# Shaping a minibinder for a redoxin surface

The binder covers a largely nonpolar surface on a redoxin domain-containing protein from Enterobacteriaceae. One target helix presents proline, valine and tripptophan, neighboring strands and loops add more hydrophobic side chains, and a few polar groups offer hydrogen bonds and salt bridges.

Target sequence: MGQEHTVTFGKTQLTLKPGILAEGEPLPCTKGLVSHNLLPGYCIPGIKKRIIVVPSLDTPVCEWQVKDYSDRLKSAGSHSNRAVYVLSMDTPFAQARFIREHDIHPGITFVSDYACRQFLDNSGLKINELSIFARALIECDENNVVTRVIVPRDITHLPVY

Starting minibinder, 74 residues: SRMMEQLIRFLQANGNGANLSPQQQRVSLLFLKMLIYEYMYLMERFSGEDRARYESDKARLEAQKAKLEAVMAQ

The two are predicted to dock like this:
């Protein structure tokens, strides 16, 4: 189903580029993602993954969302069999600043599509009017096959983890 | 938030939108609206000093949005 999808805040409607990722599909190519330390930021094979997609770390809801998630990981201890990524169009420099300013748990890998834009363009999560990601949660298995996708209609609302 | 501070500064430096292209005005308005709703989301979930700060931030954005809308109506 390649229908155009809308997201909202209040009475404002925005459009997503068609092709929202679905359960059973492979992730779009991640080789163009750059991590906050400027290394290739593609998803590590061999482990289940959660990708927290945010419009921008510079907005207040995203800021709260990511800080809250980090605090939860700090409370949960050191054991996890799932990799956690935060994905945005912010530059790696902005992501690194965010990590430092908020003392973000080191188990969270921040990745950016600012340079390549293939993930933005092929995930169905691009807000056409703003050229940034909608808010979303993507989970995938060890082979990067999507197992769960949540895209809140109201982009100011958080997905349930 | 950093986006709020940068966007308000940008608009104020550009005649509250008067010196911007129509495309820049439209994108600025979308970001202003989005930020206002994000602060509303936070206001509903927090109380005390946190809520007061979010409410103050929302008011700043609403004031700037009104100025931009007035410019766009020209």

The binder's second helix supplies most contacts. Its Glu38 hydrogen-bonds to target Thr59 and the backbone of Val61, and forms a salt bridge with target Arg135. The binder's N-terminus lies against target Asp58.

Nothing here was measured in a lab: the structures are predicted, and each effect is judged from a model's assessment of the interface. Changes always name binder residues, and each mutant is compared with the parent sequence, meaning the best design so far.

## Leu35→Tyr, Tyr39→Phe and Tyr41→Trp

What comes of three aromatic substitutions in the second helix?

Result: The mutant is predicted to bind worse. Tyr35 adds a hydrogen bond to the target's Asp58 backbone, and Phe39 still meets target Pro60. Trp41 trades target His157 for Trp64, while the binder's N-terminus loses some packing. The new contacts may not repay those losses.

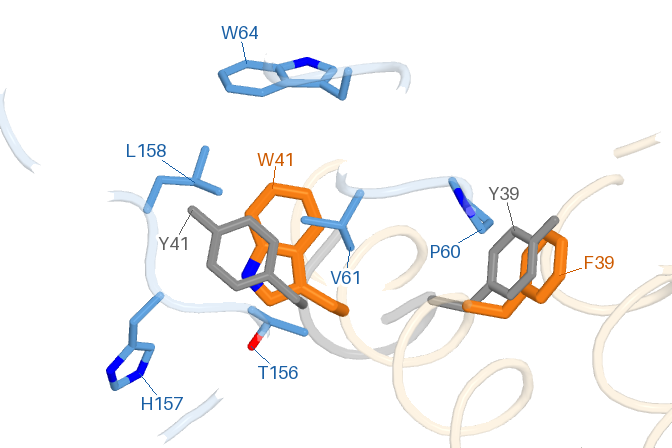
Tyr41→Trp and Tyr39→Phe, with old side chains gray, new ones orange, and target residues including Pro60, Trp64 and His157 blue. The close-ups each come from a single predicted structure, whose polar contacts are dashed; the text counts only contacts that most of the models share.

## Met3→His, Leu35→Glu and Glu38→Lys

How does the binder respond to an N-terminal region histidine and rearranged charges in its second helix?

Result: It is predicted to bind far worse, and cannot be placed reliably on the target. Lys38 would bring positive charge toward target Arg135, and Glu35 would put a charge where leucine rested on target Thr59. Both are plausible causes, though neither is separated from His3.

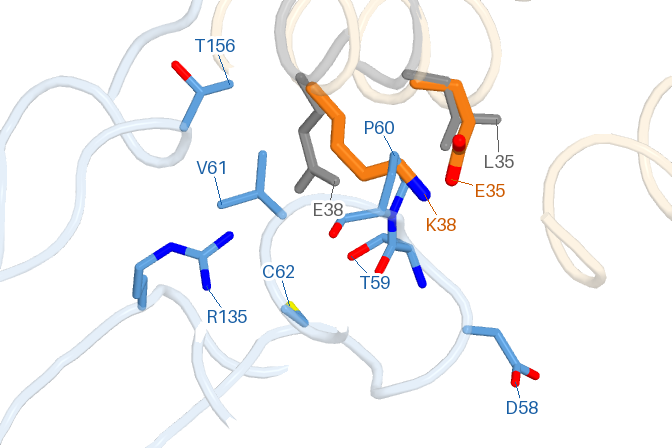
Glu38→Lys and Leu35→Glu, overlaid on the parent's pose near target Thr59, Val61 and Arg135.

## Leu35→Gln, Tyr39→Val and Leu42→Asn

What if two leucines become amides and a tyrosine becomes valine?

Result: Predicted binding is much worse, with no dependable bound arrangement. The original second-helix residues together cover target Thr59, Pro60, Val61 and Trp64. Smaller or more polar side chains probably shield this patch from water poorly.

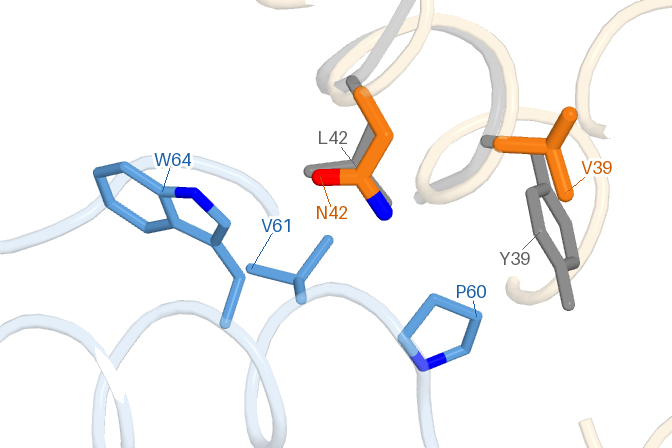
Leu42→Asn and Tyr39→Val beside target Pro60, Val61 and Trp64.

## Lys33→His

Does it matter whether this second-helix position carries lysine or histidine?

Result: The change is predicted to be tolerated. Histidine keeps lysine's contact with target Phe9 and adds a hydrogen bond to target Thr12. That bond may merely replace one with water, and the parent sequence stays.

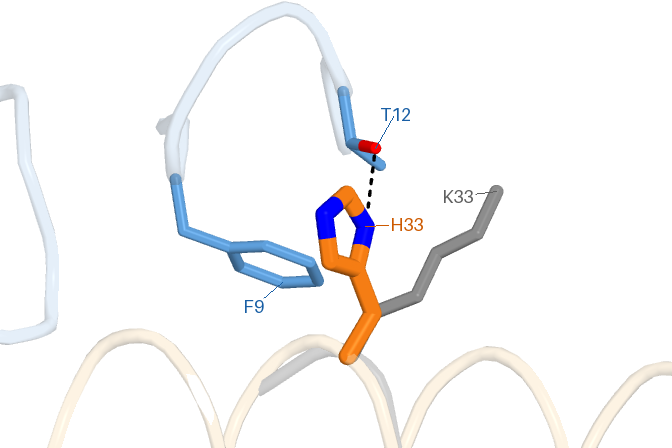
Lys33→His with target Phe9 and Thr12.

## Glu38→Asp

What happens when this acid is shortened by one carbon?

Result: The mutant is predicted to bind worse. Asp38 retains the salt bridge to target Arg135 and the bond to the Val61 backbone, but loses the Thr59 hydrogen bond and the Thr156 contact. Charge alone seems insufficient, since glutamate's reach lets it engage all these target partners at once.

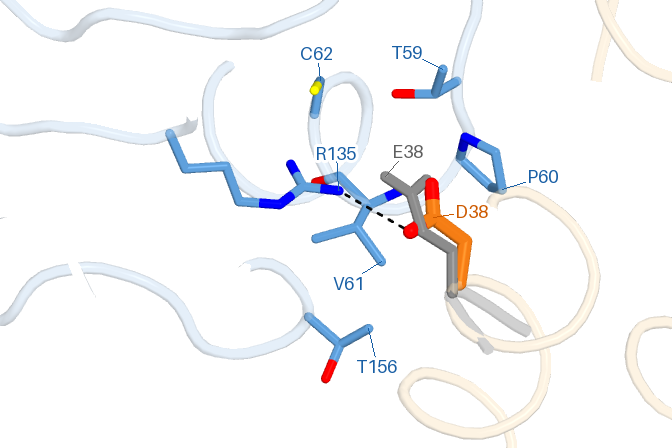
Glu38→Asp among target Thr59, Val61, Arg135 and Thr156.

## Val27→Trp

How does a large ring fare early in the second helix?

Result: It is predicted to be damaging. Valine only grazes target Leu130, and tryptophan does no more than brush Leu130 and Glu129. Binder Leu30 gains target Phe9, while binder Met34 loses target Ile155. The added bulk apparently finds no pocket to fill.

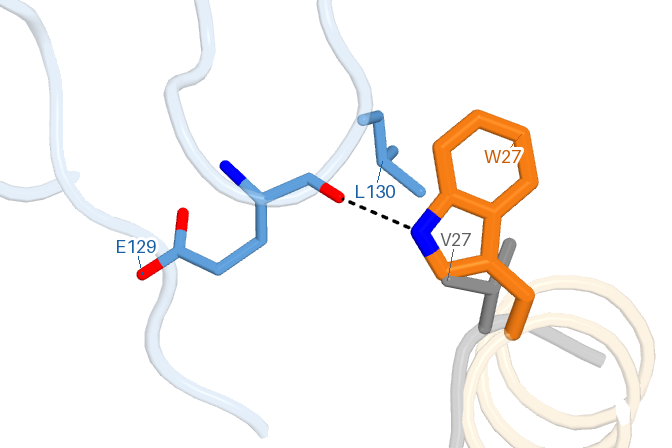
Val27→Trp near target Glu129 and Leu130.

## Met3→Lys

What does a positive charge do at this first-helix position?

Result: Predicted binding is about the same, and the change is not kept. Like methionine, lysine lies against target Asp58 and Thr59 and makes a backbone-to-backbone hydrogen bond with Asp58. Such a bond needs no particular side chain, which may explain the tolerance.

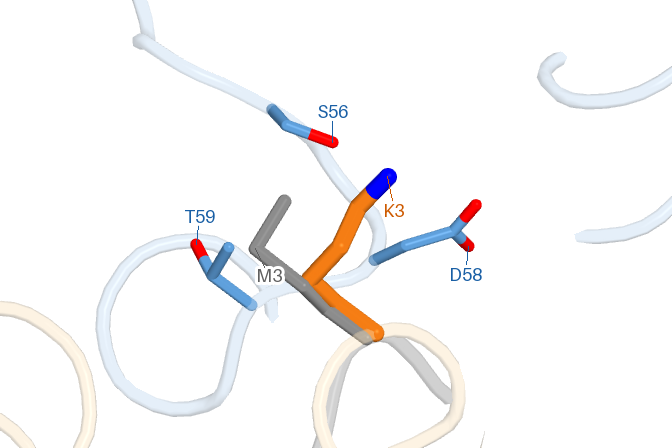
Met3→Lys alongside target Ser56, Asp58 and Thr59.

## Arg2→Lys, Lys33→His and Tyr39→Trp

What follows from three swaps between related side chains?

Result: Together they are predicted to be damaging. Lys2 preserves the salt bridge to target Glu101, His33 stays on target Phe9, and Trp39 stays on target Pro60. Only binder Ser1's contact with target Thr59 disappears, so the contacts offer little explanation.

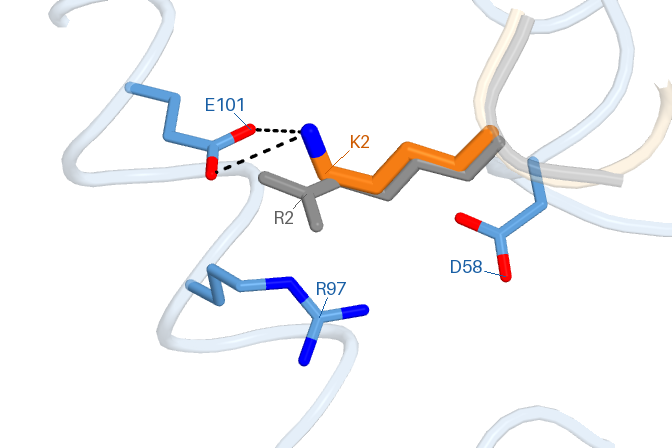
Arg2→Lys with target Asp58, Arg97 and Glu101.

## Arg2→Gln, Phe31→Tyr and Tyr37→Val

Suppose the first helix loses a charge while two aromatics change in the second: what is the effect?

Result: This mutant is predicted to bind worse. Tyr31 adds target Ile132 and Val37 adds target Thr156, but Gln2 gives up the salt bridge to target Glu101 and the packing against Arg97. The lost charge pair is a reasonable suspect, although it is not isolated here.

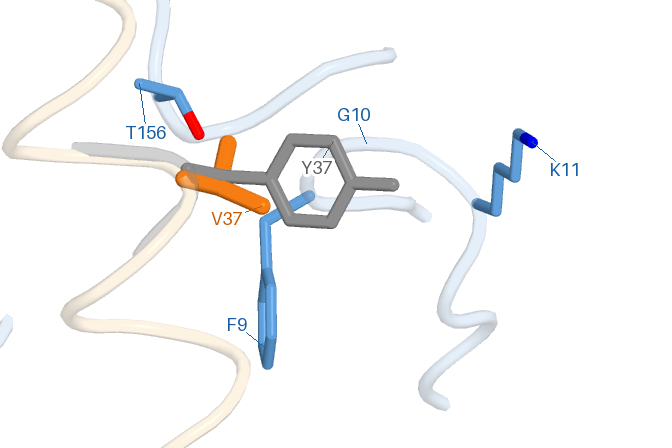
Tyr37→Val near target Phe9, Gly10 and Thr156.

## Leu61→Val

What does a smaller, branched side chain do in the binder's third helix?

Result: The mutant is predicted to bind better and becomes the parent sequence. Neither residue makes lasting contact with the target, and binder Met34 and Leu35 lose touch with target Ile155 and Thr59, respectively. The contacts do not explain the gain; a shift in how the binder's helices settle is one possibility.

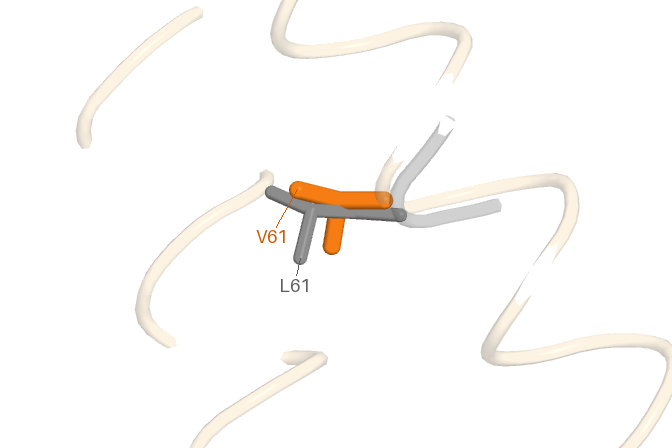
Leu61→Val in the binder, with no target residue near enough to draw.

## Arg2→Trp

How does an aromatic ring compare with arginine at the start of the first helix?

Result: The change is predicted to be damaging. Trp2 still touches target Asp58 but loses Arg97 and the Glu101 salt bridge. Arginine's contacts seem worth having, even though they place it close to the like charge of target Arg97.

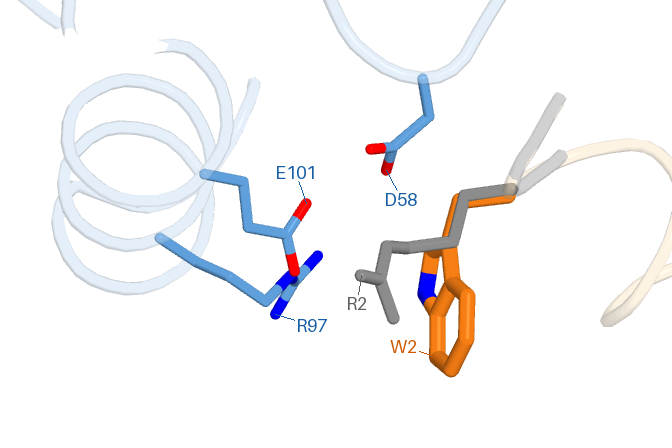
Arg2→Trp beside target Asp58, Arg97 and Glu101.

## Ser1→Asp, Arg2→Asn and Tyr37→Trp

What about a more acidic N-terminus combined with a larger ring in the second helix?

Result: Binding is predicted to be worse. Asp1 loses serine's hydrogen bond to the target's Asp58 backbone, and Asn2 scarcely reaches Asp58 and forms no salt bridge. Trp37 keeps tyrosine's contacts with target Phe9 and Gly10, so the loosened N-terminus is the likelier cause.

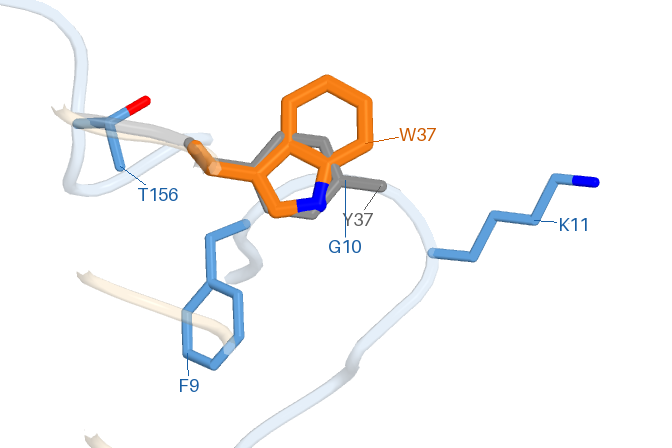
Tyr37→Trp with target Phe9, Gly10, Lys11 and Thr156.

## Phe31→Trp

What happens when this second-helix ring is enlarged?

Result: The mutant is predicted to bind worse. Tryptophan retains phenylalanine's contacts with target Leu130 and Ile132 and also reaches Thr59. No lost contact accounts for the decline, though the bigger ring may fit less comfortably.

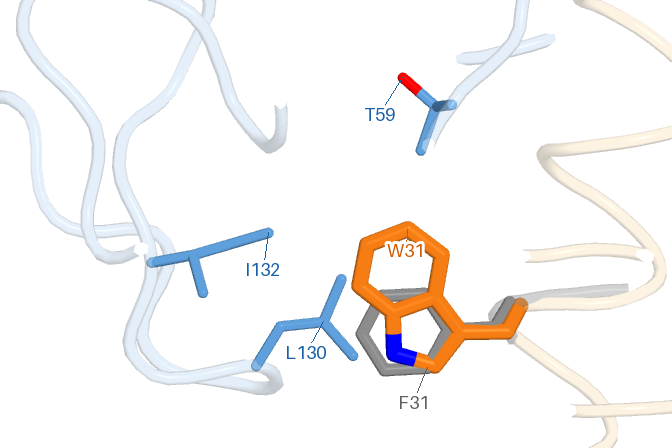
Phe31→Trp among target Thr59, Leu130 and Ile132.

## Phe31→Trp, Tyr37→Met and Tyr41→Ser

How does the same tryptophan fare when two tyrosines are also replaced?

Result: The combination is predicted to be damaging. Trp31 and Met37 keep their predecessors' partners. Ser41 bonds to the target's Thr156 backbone but gives up tyrosine's packing against target Val61, His157 and Leu158. That loss may contribute, although Trp31 is already unfavorable alone.

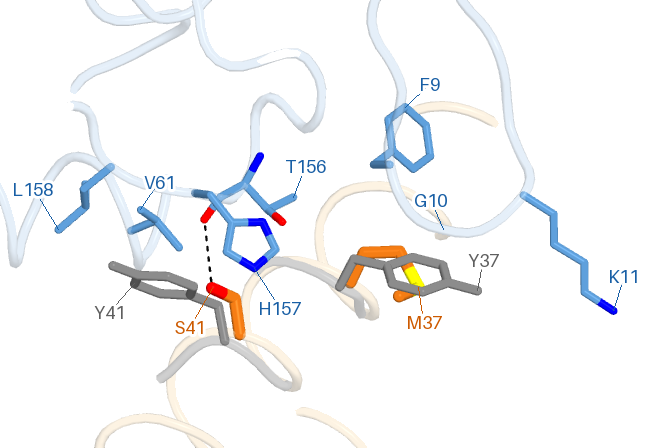
Tyr41→Ser and Tyr37→Met near target Phe9, Val61, Thr156, His157 and Leu158.

## Arg2→Pro, Phe31→Val and Leu42→Arg

What results from proline in the first helix, with valine and arginine in the second?

Result: This mutant is predicted to bind far worse, and its position on the target is uncertain. Pro2 cannot form a salt bridge, Val31 offers less surface to target Leu130 and Ile132, and Arg42 would bring charge onto target Pro60, Val61 and Trp64. Any of these could contribute.

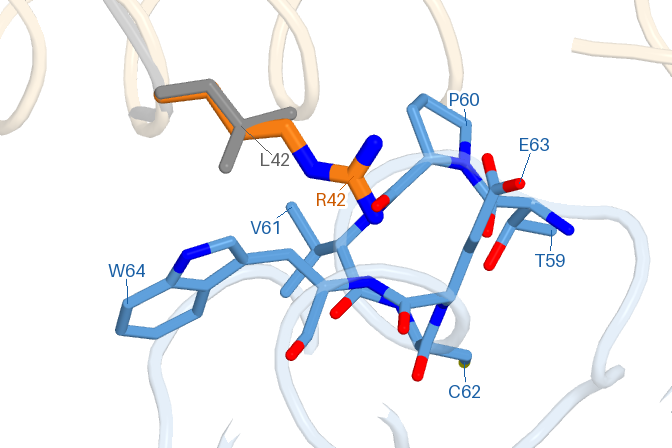
Leu42→Arg, superimposed on the parent's pose beside target Pro60, Val61 and Trp64.

## Ser1→Thr, Glu38→Phe and Tyr39→Glu

What if acid and aromatic trade places in the second helix, and threonine starts the chain?

Result: The changes are predicted to be severely damaging. Thr1 keeps the bond to the target's Asp58 backbone. Phe38 fills space around target Pro60 and Val61 but makes none of glutamate's polar interactions, while Glu39 sets a charge against Pro60. Leaving target Arg135 without its partner probably matters, as packing cannot satisfy a charge.

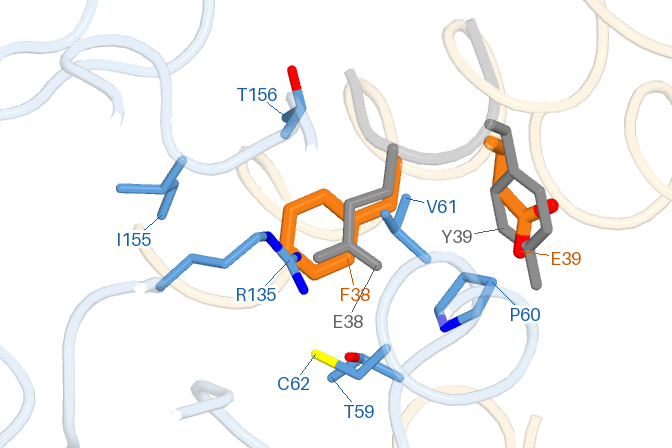
Glu38→Phe and Tyr39→Glu with target Thr59, Pro60, Val61 and Arg135.

## Lys33→Glu

Does reversing this second-helix charge make a difference?

Result: The reversal is predicted to be tolerated, and the parent sequence is unchanged. Glu33 still rests on target Phe9 and adds a hydrogen bond to Thr12, as histidine did alone. The target appears indifferent to charge here.

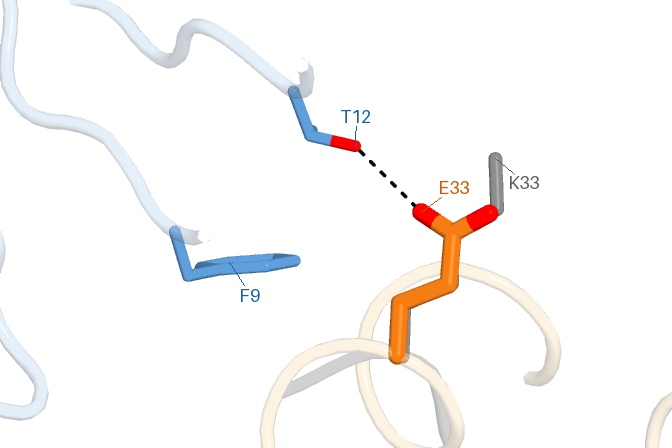
Lys33→Glu next to target Phe9 and Thr12.

## Gln24→Glu, Lys33→Met and Tyr54→Trp

What do an acid and a methionine in the second helix do alongside tryptophan in the third?

Result: They are predicted to be advantageous, and all three join Val61 in the parent sequence. Trp54 reaches target Trp64, whereas tyrosine had no consistent contact. Met33 stays on target Phe9, and position 24 remains off the interface. Binder Met34 regains target Ile155, and binder Tyr41 bonds to the target's Leu158 backbone. Broader nonpolar coverage may explain the gain, but no single change can be credited.

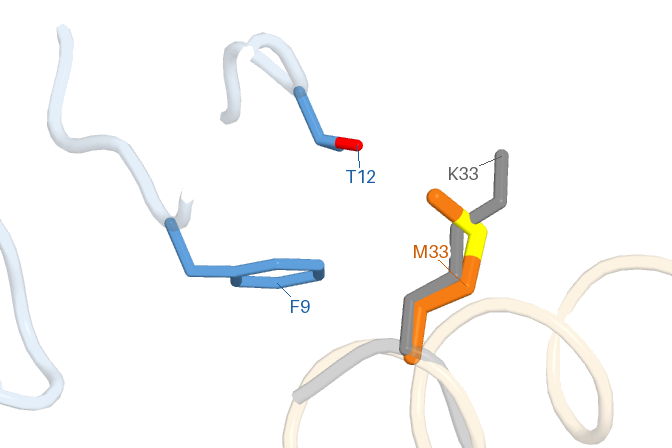
Lys33→Met beside target Phe9 and Thr12.

## Lys67→Arg

What is the effect of exchanging basic residues late in the third helix?

Result: Predicted binding is essentially unchanged, so lysine stays. Neither side chain holds a contact with the target, and both carry the same charge, which probably leaves the interface undisturbed.

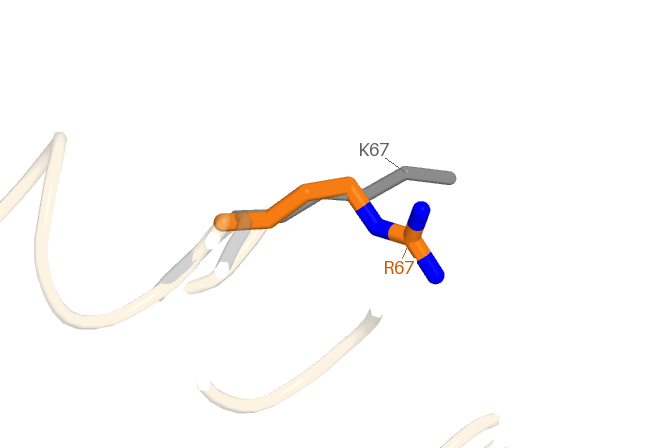
Lys67→Arg, with no target residue close enough to show.

## What this target wants from a binder

The best design carries Gln24→Glu, Lys33→Met, Tyr54→Trp and Leu61→Val. It is predicted to bind far better than the starting design, and its interface is modelled with confidence.

Final sequence: SRMMEQLIRFLQANGNGANLSPQEQRVSLLFLMMLIYEYMYLMERFSGEDRARWESDKARVEAQKAKLEAVMAQ

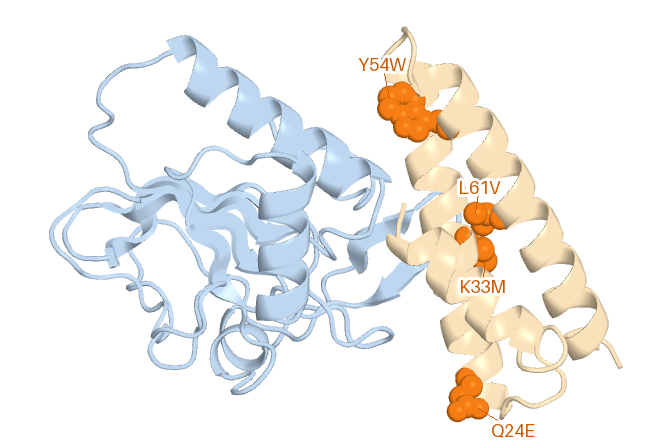
The whole final complex, with the target pale blue, the binder pale orange, and side chains that differ from the start as orange spheres.

The predictions favor a polar anchor surrounded by nonpolar packing. At binder position 38, glutamate has both the charge and the length to engage target Thr59, the Val61 backbone and Arg135. At the N-terminus, they favor a small hydroxyl side chain at position 1 to meet the target's Asp58 backbone, and arginine at position 2 to pair with target Glu101.

Around the anchor, hydrophobic and aromatic side chains are preferred. Binder Leu35, Tyr39, Leu42, Phe46 and Trp54 cover the target's Pro60, Val61 and Trp64, while binder Tyr41 lies along the target loop from Thr156 to Leu158. Binder Leu30 and Phe31 meet target Leu130, and binder Met33, Met34 and Tyr37 gather around target Phe9. Binder positions 3 and 33 allow some variety, and positions away from the interface, such as 61, can still matter.

The predictions argue against shortening or replacing binder Glu38, removing the charge at position 2, and putting tryptophan at 27 or 31. Polar or charged residues at 35, 39 and 42 also look unfavorable, although that evidence comes only from combined changes.